Engineer: The target is a nuclear transport factor 2 family protein: MTDHRALAQWIAGYRRAWESNAPADILALFTEEAEYRTEPYSDPWTGHTEILAEWLSAADEPGETSFEWTTLVRDDQVAVVEATTVYALGPRYRNLWVIRLAPDGRASAFTEWWMEEPGEA

The starting binder is: GPAATRYARRAAARSGGPLSDEEIRERNLRQIELMARARVELERILGGISEEDLEIVLAWLDRQARRQ

This is the structural model for those sequences.
Amino acid sequence: MTDHRALAQWIAGYRRAWESNAPADILALFTEEAEYRTEPYSDPWTGHTEILAEWLSAADEPGETSFEWTTLVRDDQVAVVEATTVYALGPRYRNLWVIRLAPDGRASAFTEWWMEEPGEA
Amino acid sequence: GPAATRYARRAAARSGGPLSDEEIRERNLRQIELMARARVELERILGGISEEDLEIVLAWLDRQARRQ
Repeated sequence: MTDHRALAQWIAGYRRAWESNAPADILALFTEEAEYRTEPYSDPWTGHTEILAEWLSAADEPGETSFEWTTLVRDDQVAVVEATTVYALGPRYRNLWVIRLAPDGRASAFTEWWMEEPGEA
Repeated sequence: GPAATRYARRAAARSGGPLSDEEIRERNLRQIELMARARVELERILGGISEEDLEIVLAWLDRQARRQ
């Protein structure tokens, strides 16, 4: 039952958490046993304690980033999203986000594969 | 997200500054190649997805590799 509205609401929450870095905002995104993956074949960050610790270790400053996103594919269980993330003073990233939403709207699994775009040639 | 930020901060600390455009391209190509060779890993992450949708994701990855 992952419709576009549920996905958009989750990503709005992700944007809010990214900007705030408030523990409550971050943890509202994930089920208690959620897995957050960042690279192929790596172990995920599993559960609220690990996700919060890793997120806060890499927190961006408020106003430092913005992103736009579009859905690549979506079915009842998973959404795959393409995003472009822009830092105000520096790099741009192209992201692949894979999001599995639980029935309550929190993610049970989230994968962020990322590539830093080179500067303009 | 936080993963991209963490990696960028570690790379800058290691090199004493931001990566050059060439270093970024080389890292991106290695990461994309790993992702593309990791069809089994991708199928696990996307488990339950249709073959048609998997091919869309694989085509997206291929386009990113060509942009490098």

Analyst: Every structure and binding outcome here is computed from modeled complexes, not measured.

Engineer: Is the I24V design predicted to bind worse than the starting binder?

Analyst: No, it is about equivalent. Ile24 in binder helix 2 rests against target Glu116 and Pro118, while the shorter valine makes no lasting contact. That packing seems dispensable. The starting design remains the incumbent.

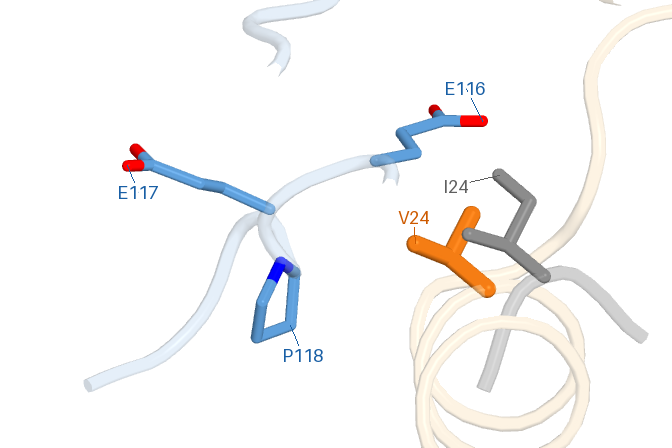
I24V near target Glu116 and Pro118, with the old side chain gray, the new one orange and target residues blue. These views use one predicted model apiece and draw its polar contacts as dashes; only those that persist from model to model count as bonds in the text.

Engineer: Good or bad for predicted binding: R10W with V40E?

Analyst: Good, and this becomes the incumbent. Binder position 10, in helix 1, has no steady target contact either way, and Glu40 in helix 3 only grazes target Tyr41. Binder Gln31 and Ile32 gain packing on target Trp113, so the benefit may be indirect. Neither replacement can be credited alone.

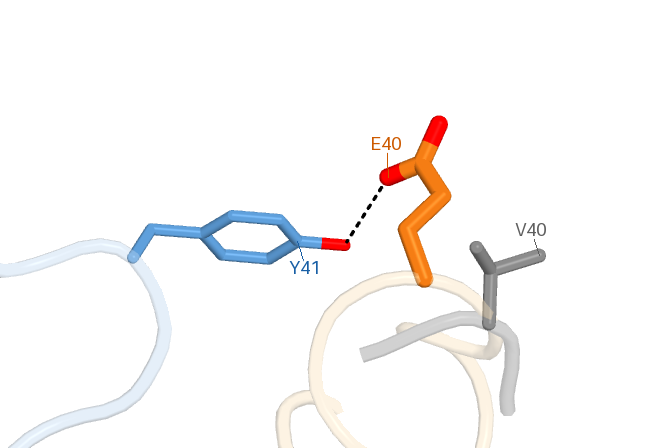
V40E beside target Tyr41.

Engineer: Would I49F be expected to mature affinity?

Analyst: No, predicted affinity erodes. Ile49, in a binder loop, touches target Val78, and phenylalanine also reaches Val73, Asp75 and Val80. However, binder Gln31 and Ile32 lose target Trp113, suggesting that the rigid ring shifts how the binder sits.

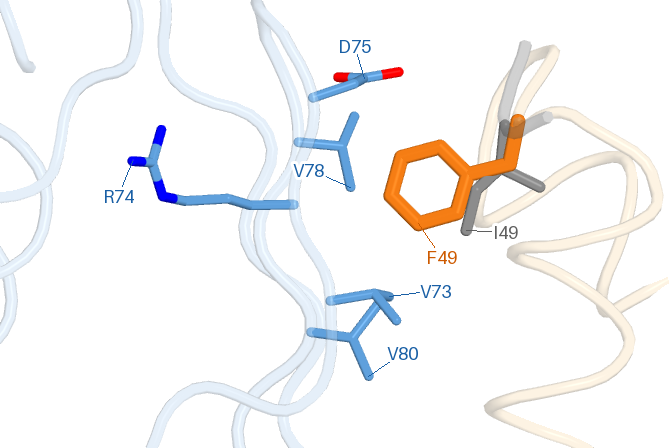
I49F among target Val73, Asp75, Val78 and Val80.

Engineer: Does L19E leave affinity intact?

Analyst: Yes, in the prediction it stays about level. The binder's loop leucine only brushes target Glu116, and glutamate puts a like charge there. A salt bridge from binder Arg27 to Glu116 may compensate. The incumbent stays.

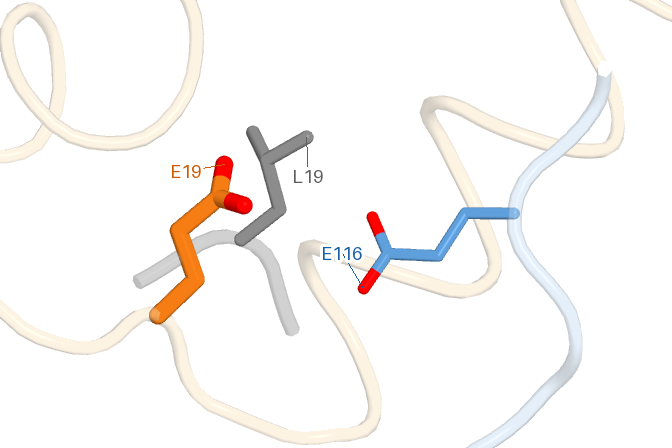
L19E near target Glu116.

Engineer: Rate A3V with I49F as positive, negative or null for affinity.

Analyst: Negative, most likely, by prediction. Ala3 in binder helix 1 nestles against target Thr38, Trp45 and Trp114, and its backbone hydrogen-bonds to Glu112. Valine picks up Tyr36 but loses Trp114 and that bond. Binder Phe49 again spreads its contacts, but it already hurts alone, so valine's share is unclear.

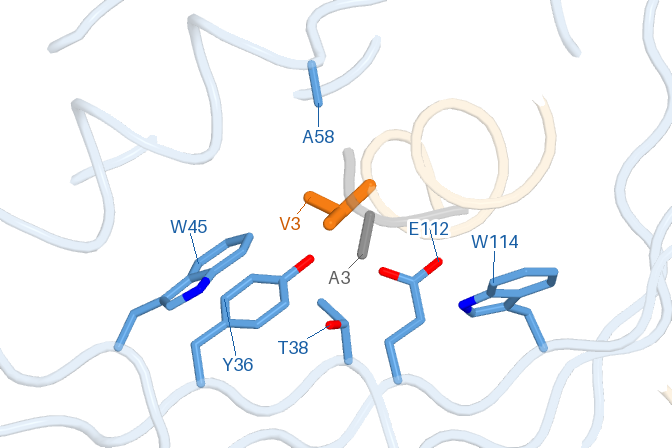
A3V among target Tyr36, Thr38, Trp45 and Trp114.

Engineer: Is A11L an improvement or a regression over the incumbent?

Analyst: A predicted regression. Either residue, in binder helix 1, only skims target Tyr93 and Glu116, so local contacts don't explain it. Farther off, binder Gln31 and Ile32 again lose target Trp113.

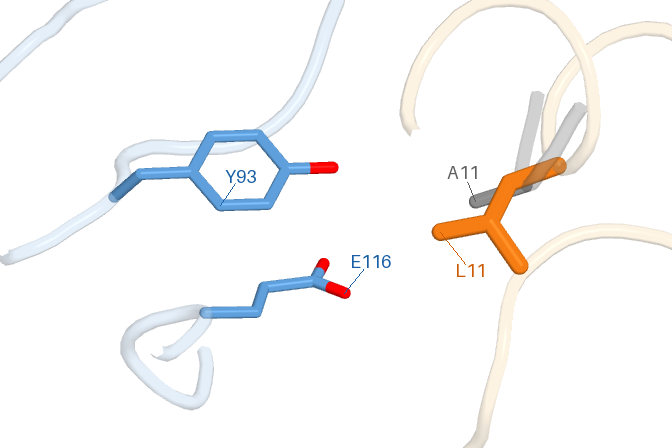
A11L near target Tyr93 and Glu116.

Engineer: Does G1R bind worse than the incumbent?

Analyst: Yes, it is computed to be worse. The binder's first residue keeps its backbone hydrogen bonds to target Tyr14 and Glu112, and arginine adds contacts with Trp18 and Tyr87. But binder Pro2 and Ala3 lose target Trp45, and Ala4 loses its Glu112 bond. The long side chain probably displaces its neighbors.

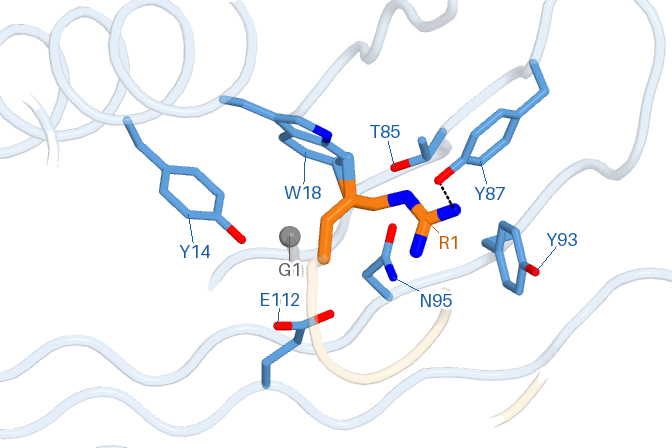
G1R among target Tyr14, Trp18, Tyr87 and Glu112.

Engineer: Are G48I and I56R together good or bad for binding?

Analyst: Good, the prediction says, and both carry forward. Binder loop position 48 still only brushes target Asp75 and Gln77. In helix 4, Arg56 keeps isoleucine's contact with target Val73 but drops Leu72. Binder Ile49 and Ser50 now engage target Asp75, perhaps because the loop settles better. The two replacements' effects can't be separated.

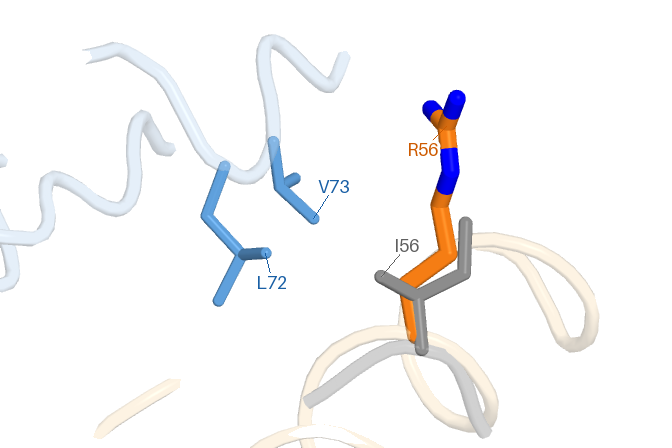
I56R beside target Leu72 and Val73.

Engineer: Would A3V alone count as affinity-maturing?

Analyst: No, predicted affinity erodes sharply. Binder Val3 touches target Trp45 and Trp55 but gives up Thr38, Trp114 and the backbone bond to Glu112. Binder Pro2 also loses target Tyr36 and Trp45. The site seems too tight for a branched side chain.

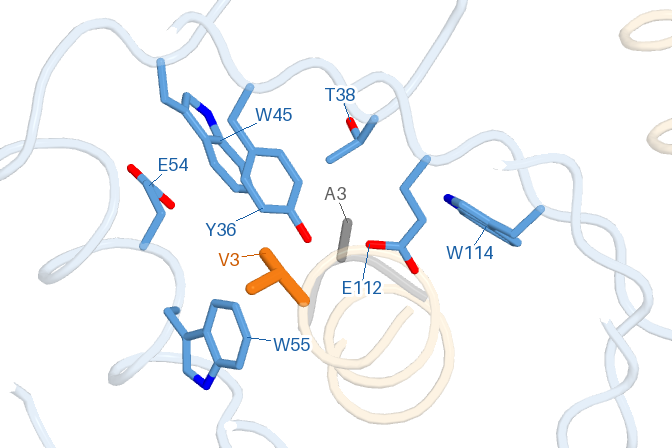
A3V among target Thr38, Trp45, Trp55 and Trp114.

Engineer: Does affinity hold up under A3G with L19H?

Analyst: No, it is predicted to drop steeply. Binder Gly3 keeps the bond to target Glu112 but has no methyl to pack against Thr38, Trp45 and Trp114. Binder His19, like leucine, hardly meets target Glu116. Glycine is the likelier cause, though it isn't isolated.

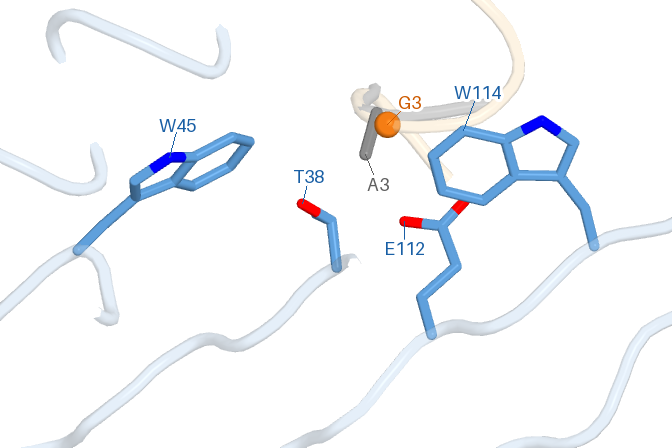
A3G near target Thr38, Trp45, Glu112 and Trp114.

Engineer: Positive, negative or null: I45E with Q68R?

Analyst: Most likely strongly negative for predicted affinity. Ile45 in binder helix 3 lies against target Val98 and Thr111. Glutamate loses both, keeping only a backbone bond to Arg100, and charge probably suits that largely nonpolar patch poorly. The binder's terminal residue merely shifts from grazing target Met115 to grazing Pro118, though it could contribute.

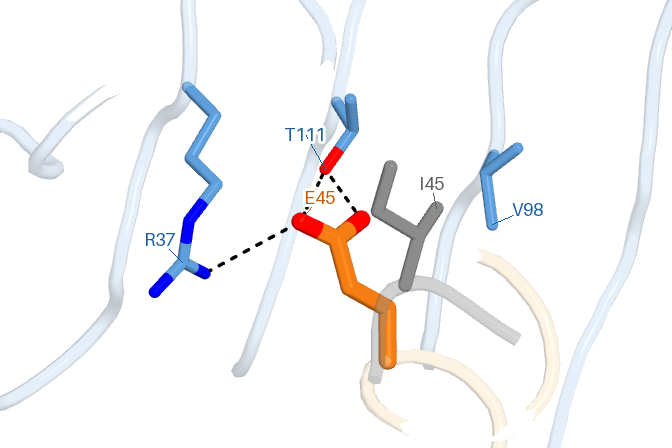
I45E near target Val98 and Thr111.

Engineer: Do I32L and G47I make an improvement or a regression?

Analyst: A large predicted regression. Ile32 in binder helix 2 touches target Trp113 and Met115, while leucine, branched differently, keeps only Met115. Binder position 47 stays marginal against target Arg100, but replacing glycine may strain that loop. Either replacement could be responsible.

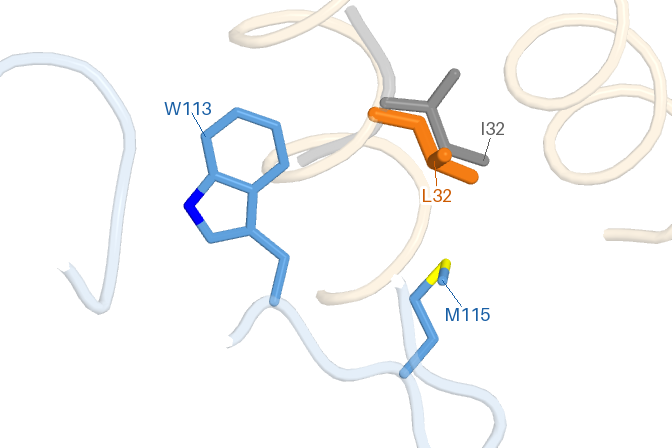
I32L beside target Trp113 and Met115.

Engineer: Is the A65E design a worse binder than the incumbent?

Analyst: No, it is predicted to be better, and it takes over. Neither residue, in binder helix 4, makes steady target contact. Binder Arg27 gains packing on target Trp114, but the contacts don't show how glutamate brings that about.

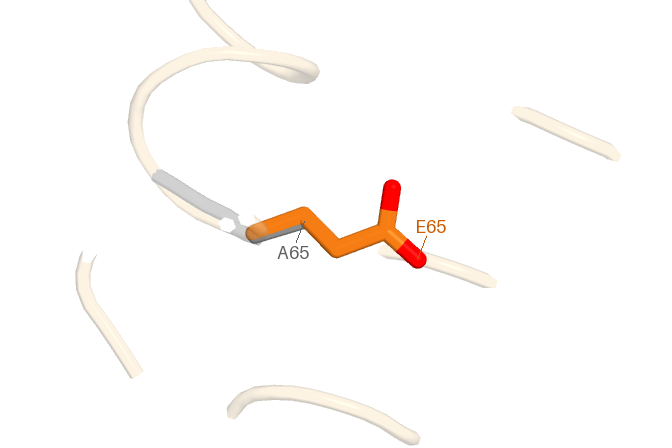
A65E, with no target residue close enough to draw.

Engineer: Good or bad for binding: R37Q?

Analyst: Very bad, as modeled. Binder position 37, in helix 2, has no lasting target contact before or after, and only binder Arg27's packing on target Trp114 disappears. Arginine might support the binder's own fold, but the contacts leave so large a loss unexplained.

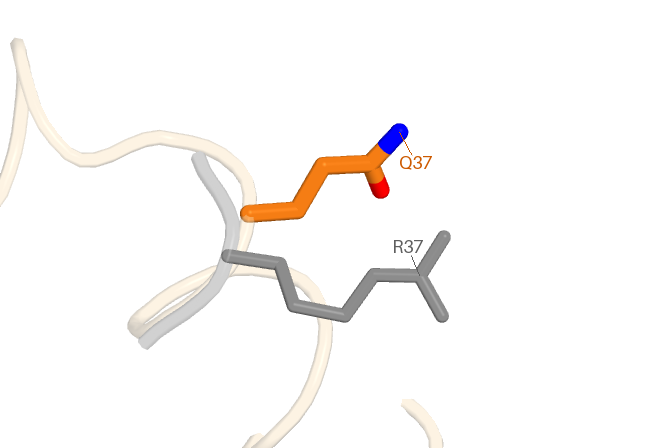
R37Q, with no target residue near enough to show.

Engineer: Would R37Q with I49F mature affinity?

Analyst: No, computed affinity falls far. Binder Gln37 gains a backbone bond to target Tyr41, while binder Glu41 loses its bond there. Binder Phe49 trades target Asp75 and Val78 for Val73 and Val80. Each replacement hurts alone, and pairing them brings no rescue.

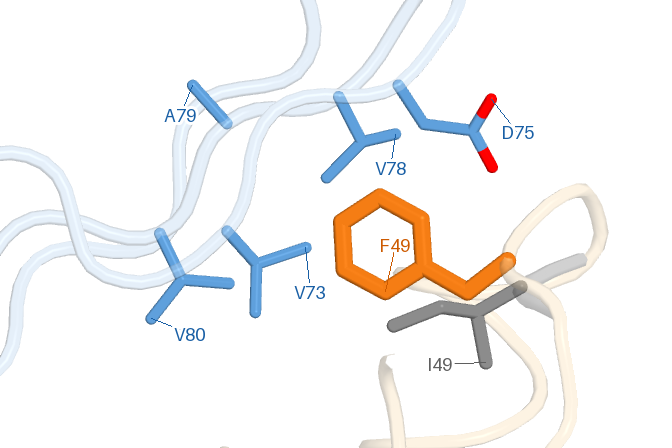
I49F among target Val73, Asp75, Val78 and Val80.

Engineer: Does A3V with I49F leave the present incumbent's affinity intact?

Analyst: No, a steep drop is predicted. Binder Val3 keeps target Thr38 and Trp45 but loses Trp114 and the Glu112 bond, while binder Phe49 makes no steady contact at all. Extra bulk seems to fit poorly at both sites.

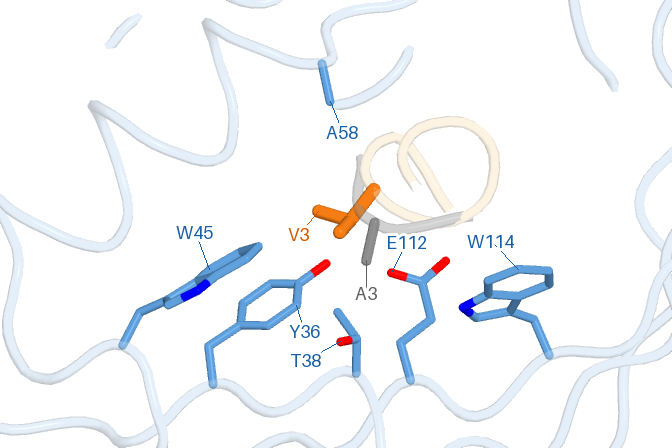
A3V among target Thr38, Trp45, Glu112 and Trp114.

Engineer: How do you rate A4R with E43R for affinity?

Analyst: Strongly negative, most likely, by prediction. Ala4 in binder helix 1 touches target Trp114 and bonds to Glu112 through its backbone. Arginine exchanges these for Tyr87 packing and salt bridges to target Asp60 and Glu64, which apparently don't compensate. Binder position 43, in helix 3, stays off the target, though its charge reversal may matter too.

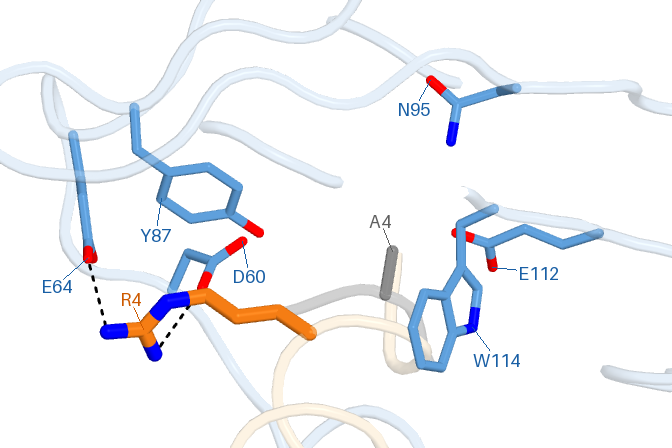
A4R among target Asp60, Glu64, Tyr87, Glu112 and Trp114.

Engineer: Improvement or regression: A3V with R37Q?

Analyst: A large regression in predicted binding. Binder Val3 loses its packing and only brushes target Glu112, while binder Thr5 and Arg6 shed hydrogen bonds. Binder Gln37's backbone bond to target Tyr41 evidently can't offset two individually harmful replacements.

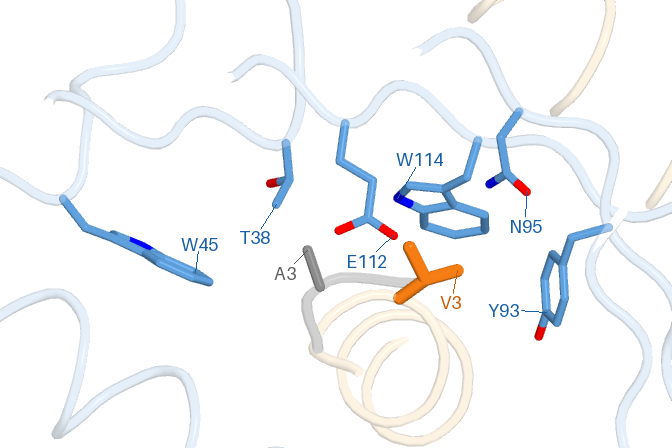
A3V near target Thr38, Trp45, Glu112 and Trp114.

Engineer: Which design is best overall?

Analyst: The one carrying R10W, V40E, G48I, I56R and A65E. It has a confidently modeled interface and is predicted to bind far better than the start: GPAATRYARWAAARSGGPLSDEEIRERNLRQIELMARAREELERILGIISEEDLERVLAWLDRQERRQ

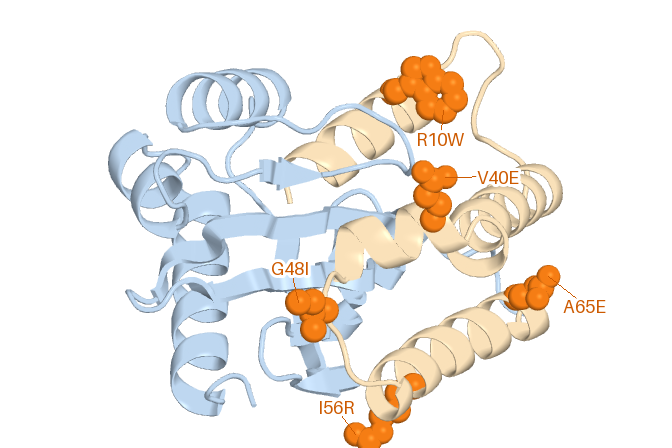
The final complex, target pale blue and binder pale orange, with side chains that differ from the start as orange spheres.

Engineer: What does this target want from a binder?

Analyst: The predictions favor small residues at the binder's tip: Gly1, Ala3 and probably Ala4. Their backbones bond to target Glu112, and Ala3's methyl fits among Thr38, Trp45 and Trp114.

They also favor nonpolar packing farther along, with binder Ile32 on target Trp113 and Met115, Ile45 on Val98 and Thr111, and Ile49 on Val78, although positions 32 and 45 change only in paired replacements. Binder Met35 and Trp60 also meet target Trp113, but their importance is untested.

The gains come from replacements at the interface's edge or outside it, yet binder Arg37 and Ala11 are best kept despite little or no contact. The predictions disfavor extra bulk at binder positions 1, 3 and 49 and probably charge at 45, and new contacts seem not to pay when they displace existing ones.